The target was a DUF488 domain-containing protein.

Target sequence: MTEKPTTVAFKRVYDEPAESDGRRVLVERLWPRGLSKERAHIDLWLKEVAPSHELRTWFGHDPEKWEEFRRRYEAELASGEARKAFSTLRDLARQGPLTLVFAARDDQHTNAVVLRDLLSRDDLSSRNE

Starting binder sequence: SEELKKSVENYYNEHIKSQKLNDEQYDEFIAALELEGSQKEDEDDIEFWKLLVEYVEEKQAQQ

Co-folded model of the target and the binder:
Amino acid sequence: MTEKPTTVAFKRVYDEPAESDGRRVLVERLWPRGLSKERAHIDLWLKEVAPSHELRTWFGHDPEKWEEFRRRYEAELASGEARKAFSTLRDLARQGPLTLVFAARDDQHTNAVVLRDLLSRDDLSSRNE
Amino acid sequence: SEELKKSVENYYNEHIKSQKLNDEQYDEFIAALELEGSQKEDEDDIEFWKLLVEYVEEKQAQQ
């Protein structure tokens, strides 16, 4: 029982923290409005993994742009500071339960979904390299 | 409103005041705050982020 599949979840930062969340990582560039550090139980604020300003502006919360947003965001995560930050998430996910927390009300079209999916695919893909 | 201004001050004290930013990081931080406000739809949120930018700039000028 020393190794089991890493579980990566995501939930809104405003939802109540639970011990089952494991390591809680905030993947927003800015601290969420109305949230105190005492109540958030954030273990790491990893702003460098968040989408670029240019990408956020272009996306504009438009669900019709989601698939292209996903592609562009994945490309951002492949280089520079974003790649380094993503590697930090991978390391944490391998150490135990990890929950990506975010502020958006739309939990289907948020960067945390992209990150969770990449962490899942990357685990499987790394074996086929 | 005074409630909004207090929430801006609280946000600054809890999440910004302790950050040590060089000049380049500061400019990028201000740009991020402005972008956040520009993407809000709720009028209260828009005003919050606008006031926060002003508050951060005021605090920087006092140092």

All structures and binding outcomes described here were predicted by computation, not measured.

In the first round, the binder replacement Y11->M made predicted binding far weaker than in the starting design, the initial template. Y11, in helix 1, had lain against target W31 and R33 and hydrogen-bonded to the W31 backbone. With methionine, the binder could not be placed reliably, suggesting that the aromatic ring, its hydroxyl or both helped anchor it.

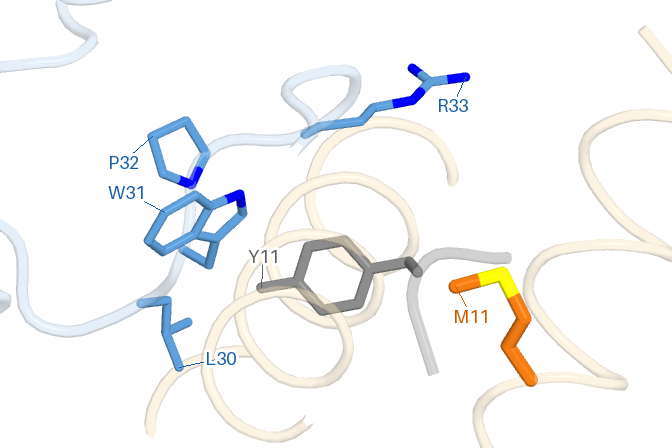
Y11->M overlaid on the template's pose near target W31 and R33, with the old side chain gray, the new one orange and target residues blue. The close-ups each come from a single predicted structure, whose polar contacts are dashed; the text follows the consensus of the predictions, so the two can differ.

Round 2 introduced A32->Q in helix 2, and the modelled interface improved. Alanine had only grazed target R29, L30 and H53, whereas glutamine rested against R29 and H53. The longer polar side chain probably filled space that a methyl group could not, while suiting its polar neighbours. This variant became the template.

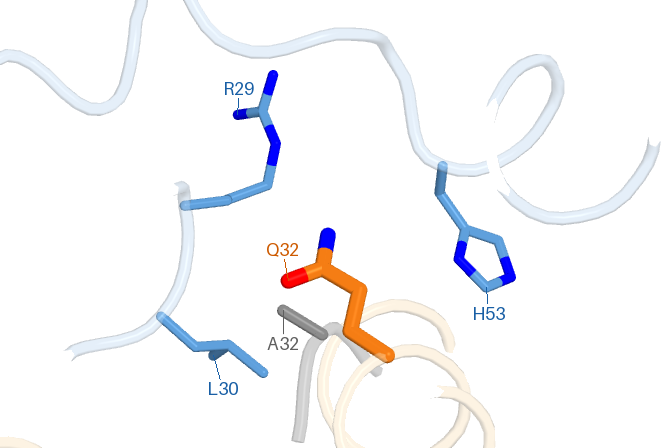
A32->Q beside target R29, L30 and H53.

Round 3 combined Q19->W, E28->H and F48->W, which together were expected to hurt binding severely. In the template, Q19 had lightly touched target K47, E28 had contacted target H53, and F48 in helix 3 had lain against target R33. The variant had no dependable binding arrangement. The bulky tryptophans may have been hard to accommodate, but no single replacement could be blamed, and none was kept.

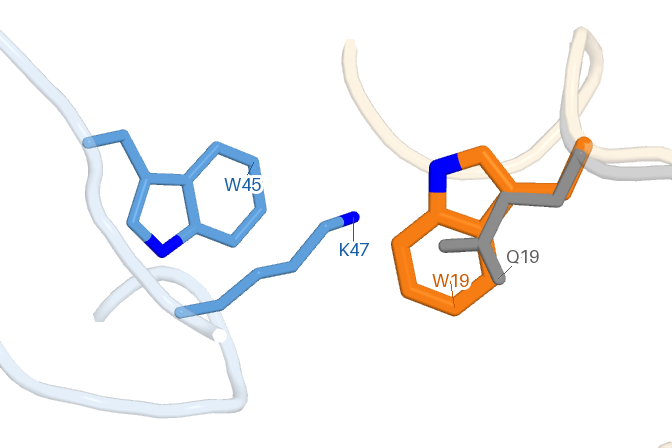
Q19->W overlaid on the template's pose, near target W45 and K47.

With D45->A in round 4, predicted binding was much weaker. This helix 3 aspartate had formed a salt bridge with target R33, and without it the complex could not be modelled with confidence. Binder D44, which also paired with that arginine in the starting design, apparently could not make up for the missing carboxylate. D45 was retained.

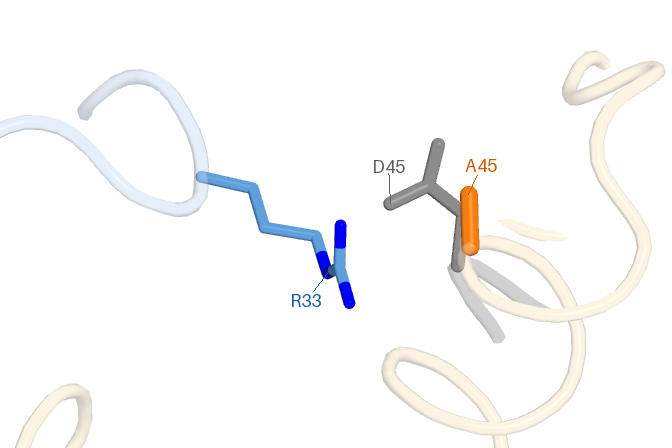
D45->A beside target R33.

The modelled interface deteriorated when round 5 introduced A31->I in helix 2. The small alanine had sat against target H53, but isoleucine made no consistent contact with the target despite its larger hydrophobic surface. Its branched shape may have fitted poorly where a methyl group sufficed. The template kept alanine.

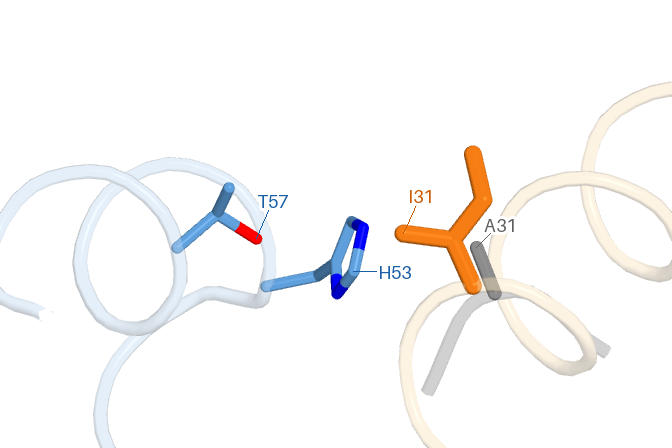
A31->I near target H53 and T57.

Round 6 tested H15->V in helix 1 and gave weaker predicted binding. Histidine and valine each contacted target W31, and binder Q32 even gained a contact with target L30, so the contacts did not readily explain the decline. Valine may have been too short to cover the surface well. It was not carried forward.

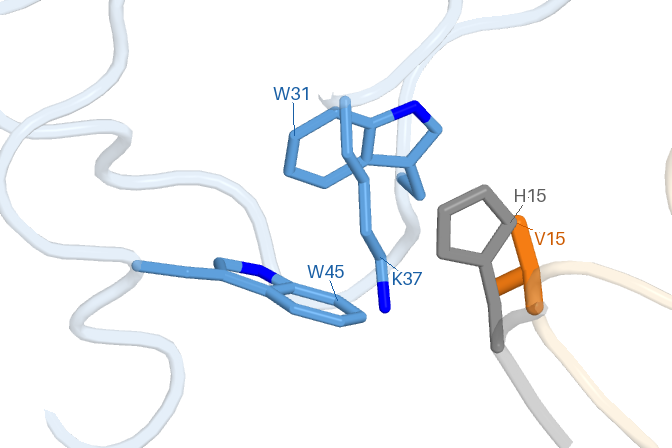
H15->V with target W31, K37 and W45.

In round 7, H15->I at the same position strengthened predicted binding. Where histidine had met only target W31, isoleucine also reached K37 and W45. One carbon larger than valine, it plausibly fitted better among the tryptophan rings and the aliphatic part of the lysine. Elsewhere, binder Y11 gained contact with target R33, and binder E14 met target S36 and hydrogen-bonded to the K37 backbone, while binder A31 and Q32 lost contact with target H53. I15 entered the template.

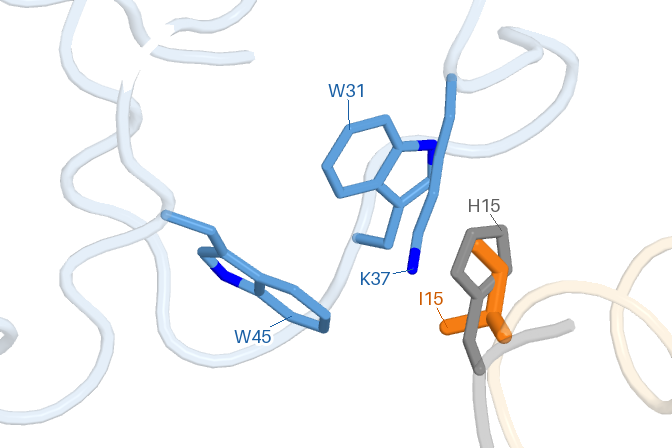
H15->I with target W31, K37 and W45.

Round 8 made the helix 1 replacement Q19->K, and the modelled interface deteriorated sharply. Glutamine had only brushed target W45 and K47, yet the lysine variant could not be positioned reliably. Repulsion from target K47 was a plausible cause, although no trustworthy structure was available to support it. The template was unchanged.

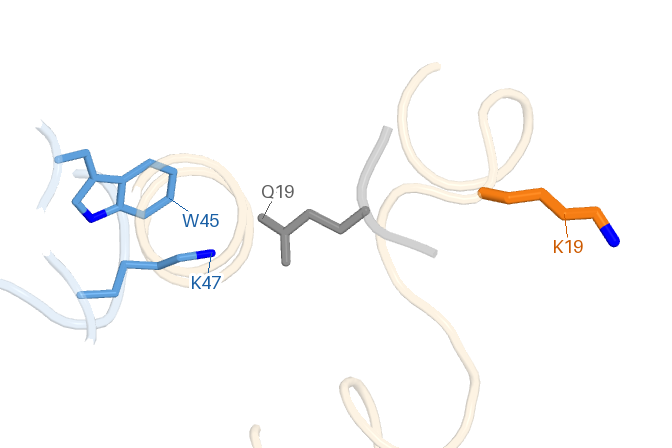
Q19->K overlaid on the template's pose, near target W45 and K47.

E28->L, tested in round 9, was expected to help binding. The helix 2 glutamate had no persistent target contact in this template, whereas leucine settled against target H53. Binder Q32 also regained its contact with that histidine, although binder Y11 lost its contact with target R33. A nonpolar side chain probably covered the imidazole ring better than a strongly hydrated carboxylate did. L28 was carried forward.

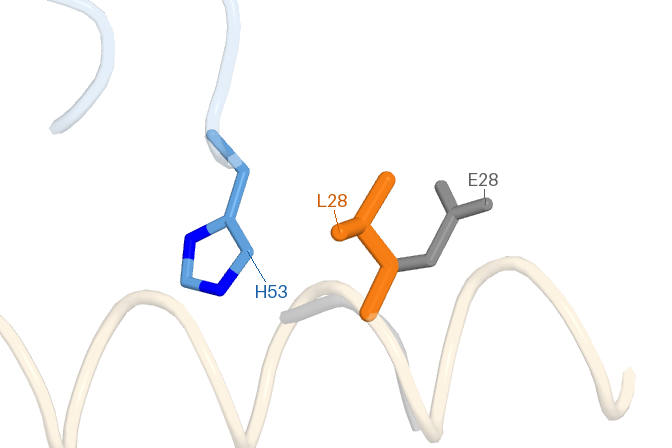
E28->L beside target H53.

Round 10 brought S7->E, E14->H and F29->L together, and the modelled interface improved. S7 in helix 1 had lacked a stable partner, but glutamate lay along target R33 and formed a salt bridge with it. The other replacements reduced contact: H14 only grazed target K37, where E14 had packed and made a backbone hydrogen bond, and L29 kept little of the phenylalanine's contact with target L30. Binder Q19 also gained a hydrogen bond to target K47. The new charge pair may have contributed, but no replacement was tested alone. All three joined the template.

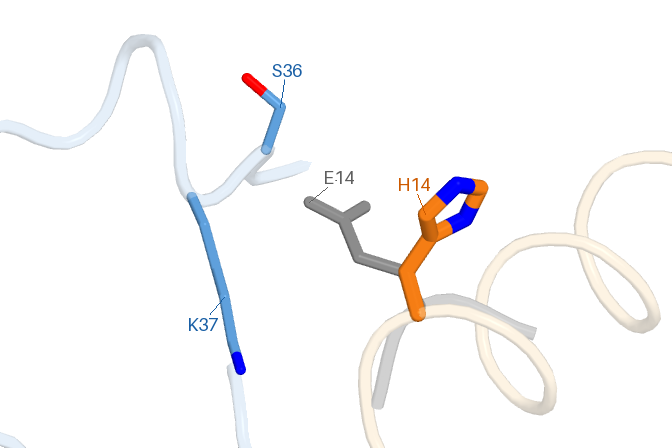
E14->H near target S36 and K37.

Predicted binding was essentially unchanged by Q32->D in round 11. Glutamine had rested against target R29, L30 and H53. Aspartate still touched R29 and L30, hydrogen-bonded to H53 and formed a salt bridge with target R56. However, binder L28 and A31 lost contact with target H53, and binder Q39 lost its hydrogen bond to target R56. The gains and losses appeared to cancel, and Q32 stayed.

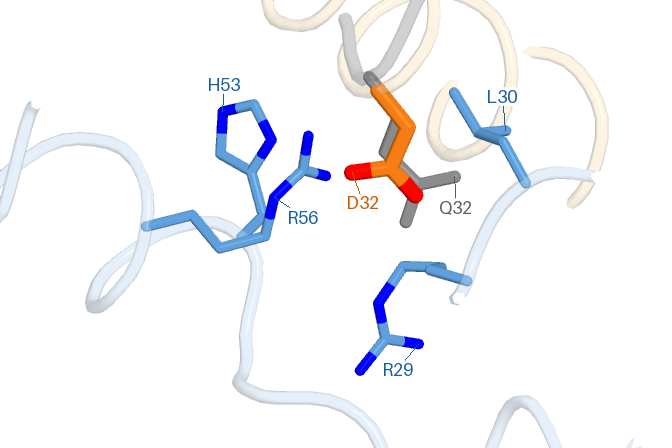
Q32->D among target R29, L30, H53 and R56.

Round 12 combined H14->E, Q32->D and L35->F, leaving the modelled interface about as good as the template's. E14 restored a backbone hydrogen bond to target K37. D32 kept the glutamine's packing and added salt bridges with target R29 and R56, a hydrogen bond to H53 and a backbone hydrogen bond to R56. F35 touched target R56 and T57 as leucine had, but no longer H53, and binder Q39 again lost its bond to target R56. The added polar contacts brought no net gain in this combination, which was set aside.

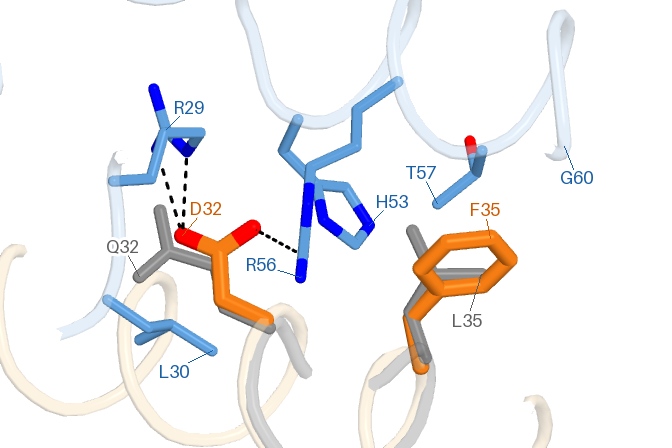
Q32->D and L35->F with target R29, L30, H53, R56, T57 and G60.

In round 13, Y11->E greatly weakened predicted binding. Tyrosine had still been lying against target W31 and hydrogen-bonding to its backbone, and no reliable complex emerged with glutamate. A carboxylate offers neither a broad ring nor a hydroxyl donor, which probably made it a poor substitute even with target R33 nearby. Y11 remained.

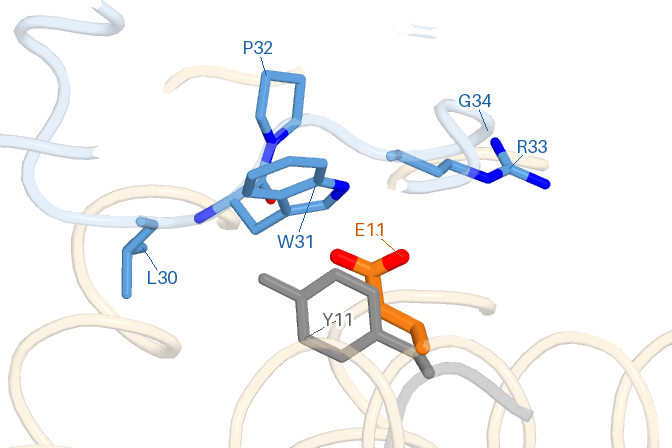
Y11->E overlaid on the template's pose, beside target L30 through G34.

Under I15->P, A31->G and L33->F in round 14, the modelled interface deteriorated markedly. P15 kept the isoleucine's contacts with target W31 and W45 but not K37. G31 lost the alanine's contact with target H53, and binder L28 also parted from that histidine. F33 met target L30 as leucine had. Proline and glycine both tend to destabilize helices and may have done so here, although the three effects could not be separated. None was adopted.

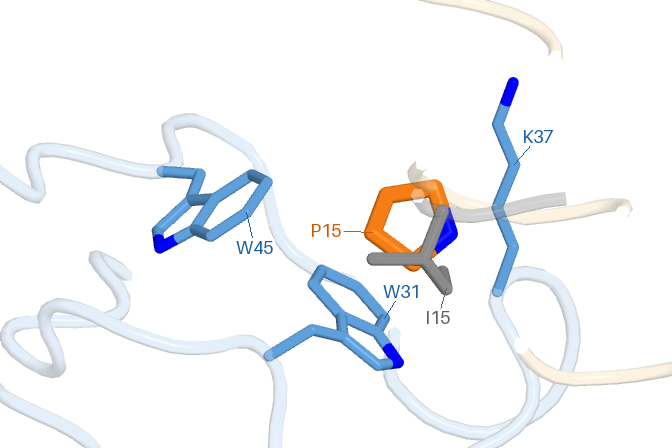
I15->P with target W31, K37 and W45.

Round 15 tested Y11->I, which was expected to hurt binding greatly. Isoleucine made only glancing contact with target W31 and could not supply the tyrosine's hydrogen bond. Binder H14 gained a backbone hydrogen bond to target K37, evidently too little to compensate. Together with the methionine and glutamate results, this suggested that neither hydrophobicity nor polarity alone could replace tyrosine, which the template kept.

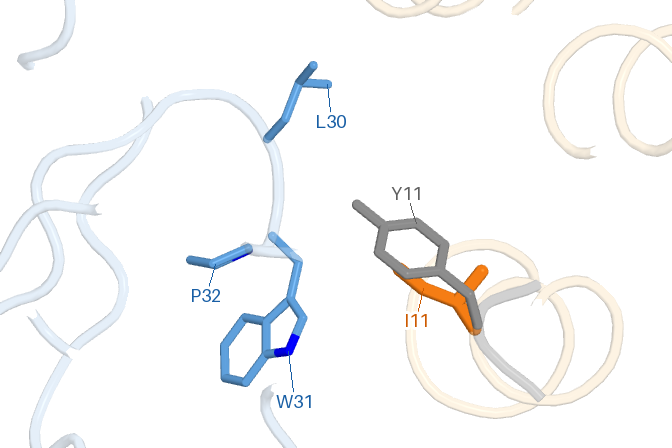
Y11->I near target L30, W31 and P32.

With Q39->Y in round 16, predicted binding stayed about the same. The helix 2 glutamine had hydrogen-bonded to target R56 and H61 and rested against H61. Tyrosine instead bonded to the backbone of target R56 and lay against G60 and H61. Ring packing seemed to offset the altered hydrogen bonding without exceeding it, and Q39 was retained.

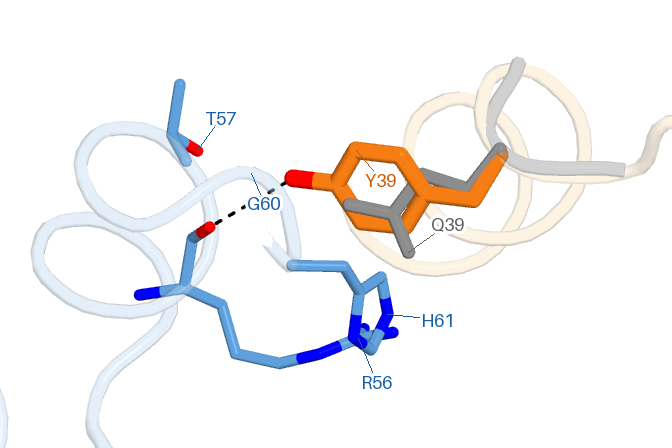
Q39->Y near target R56, T57, G60 and H61.

Weaker predicted binding followed Q32->S in round 17. Serine hydrogen-bonded to target H53 and R56 and still touched H53, but gave up the glutamine's contacts with target R29 and L30. Elsewhere, binder I15 and L28 lost contact with target K37 and H53, respectively, while binder L29 and L35 gained contact with target H53 and G60. Binder Q19 exchanged its hydrogen bond to target K47 for packing. Like alanine, serine was probably too small to span the site as glutamine and aspartate did, and it was not kept.

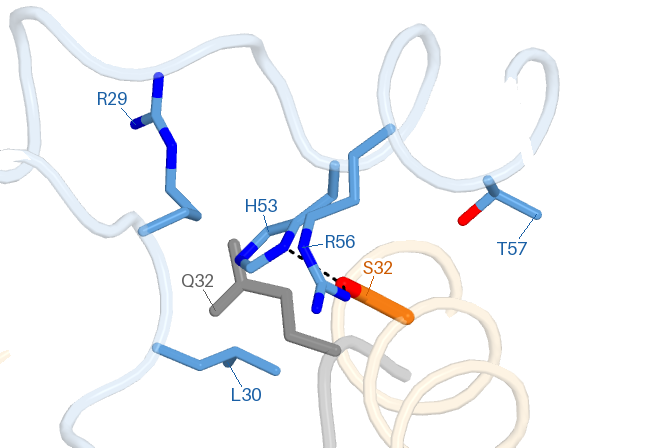
Q32->S among target R29, L30, H53, R56 and T57.

Round 18 introduced E36->D in helix 2, and the modelled interface deteriorated. Either acid contacted target L30 and formed a salt bridge with target R56, but with aspartate, binder Q39 lost its hydrogen bond to that arginine. The shorter side chain may have held the arginine in a position less suited to its other partners. E36 stayed.

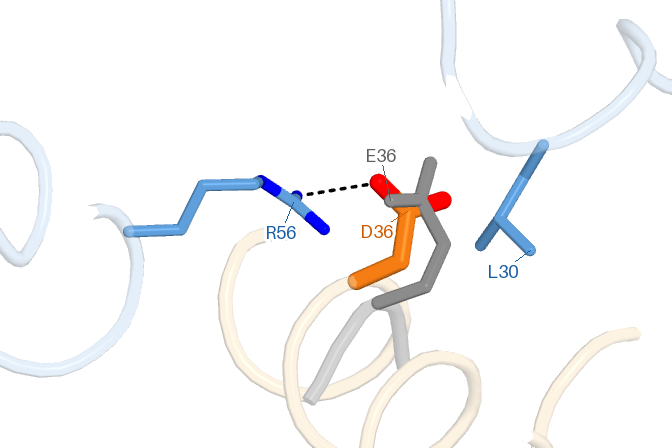
E36->D beside target L30 and R56.

The best design overall was the template established in round 10, with far stronger predicted binding than the start. It carried S7->E, E14->H, H15->I, E28->L, F29->L and A32->Q.

Final binder sequence: SEELKKEVENYYNHIIKSQKLNDEQYDLLIAQLELEGSQKEDEDDIEFWKLLVEYVEEKQAQQ

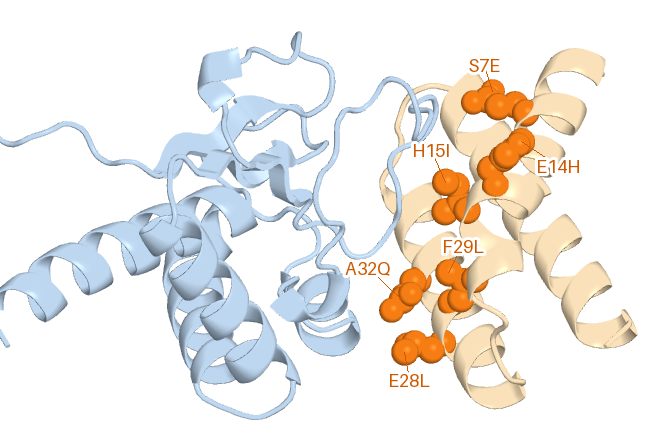
The whole final complex, with the target pale blue, the binder pale orange and side chains that differ from the start as orange spheres.

Overall, the predictions favored a binder that covered the target's aromatic and aliphatic side chains and met its arginines with acids. On helix 1, this meant tyrosine at position 11 for target W31 and its backbone, isoleucine at 15 for target W31, K37 and W45, and neutral glutamine at 19 for target K47. Binder E7, D44 and D45 paired with target R33, with binder F48 alongside; of these, only D45 was tested alone.

On helix 2, the predictions favored leucine at 28 and a small alanine at 31 against target H53, and a polar residue at 32 long enough to reach target R29, with glutamine and aspartate about equal. Binder L33 covered target L30, and binder L35 covered target H53, R56 and T57. Target R56 was better served by glutamate than aspartate at 36, supported by glutamine or tyrosine at 39.

The changes to avoid, according to the predictions, were loss of the binder's Y11 or D45, lysine at 19, valine at 15, isoleucine at 31 and very small residues at 32. Combinations that put proline and glycine into the helices, or tryptophans at 19 and 48, were also expected to hurt binding.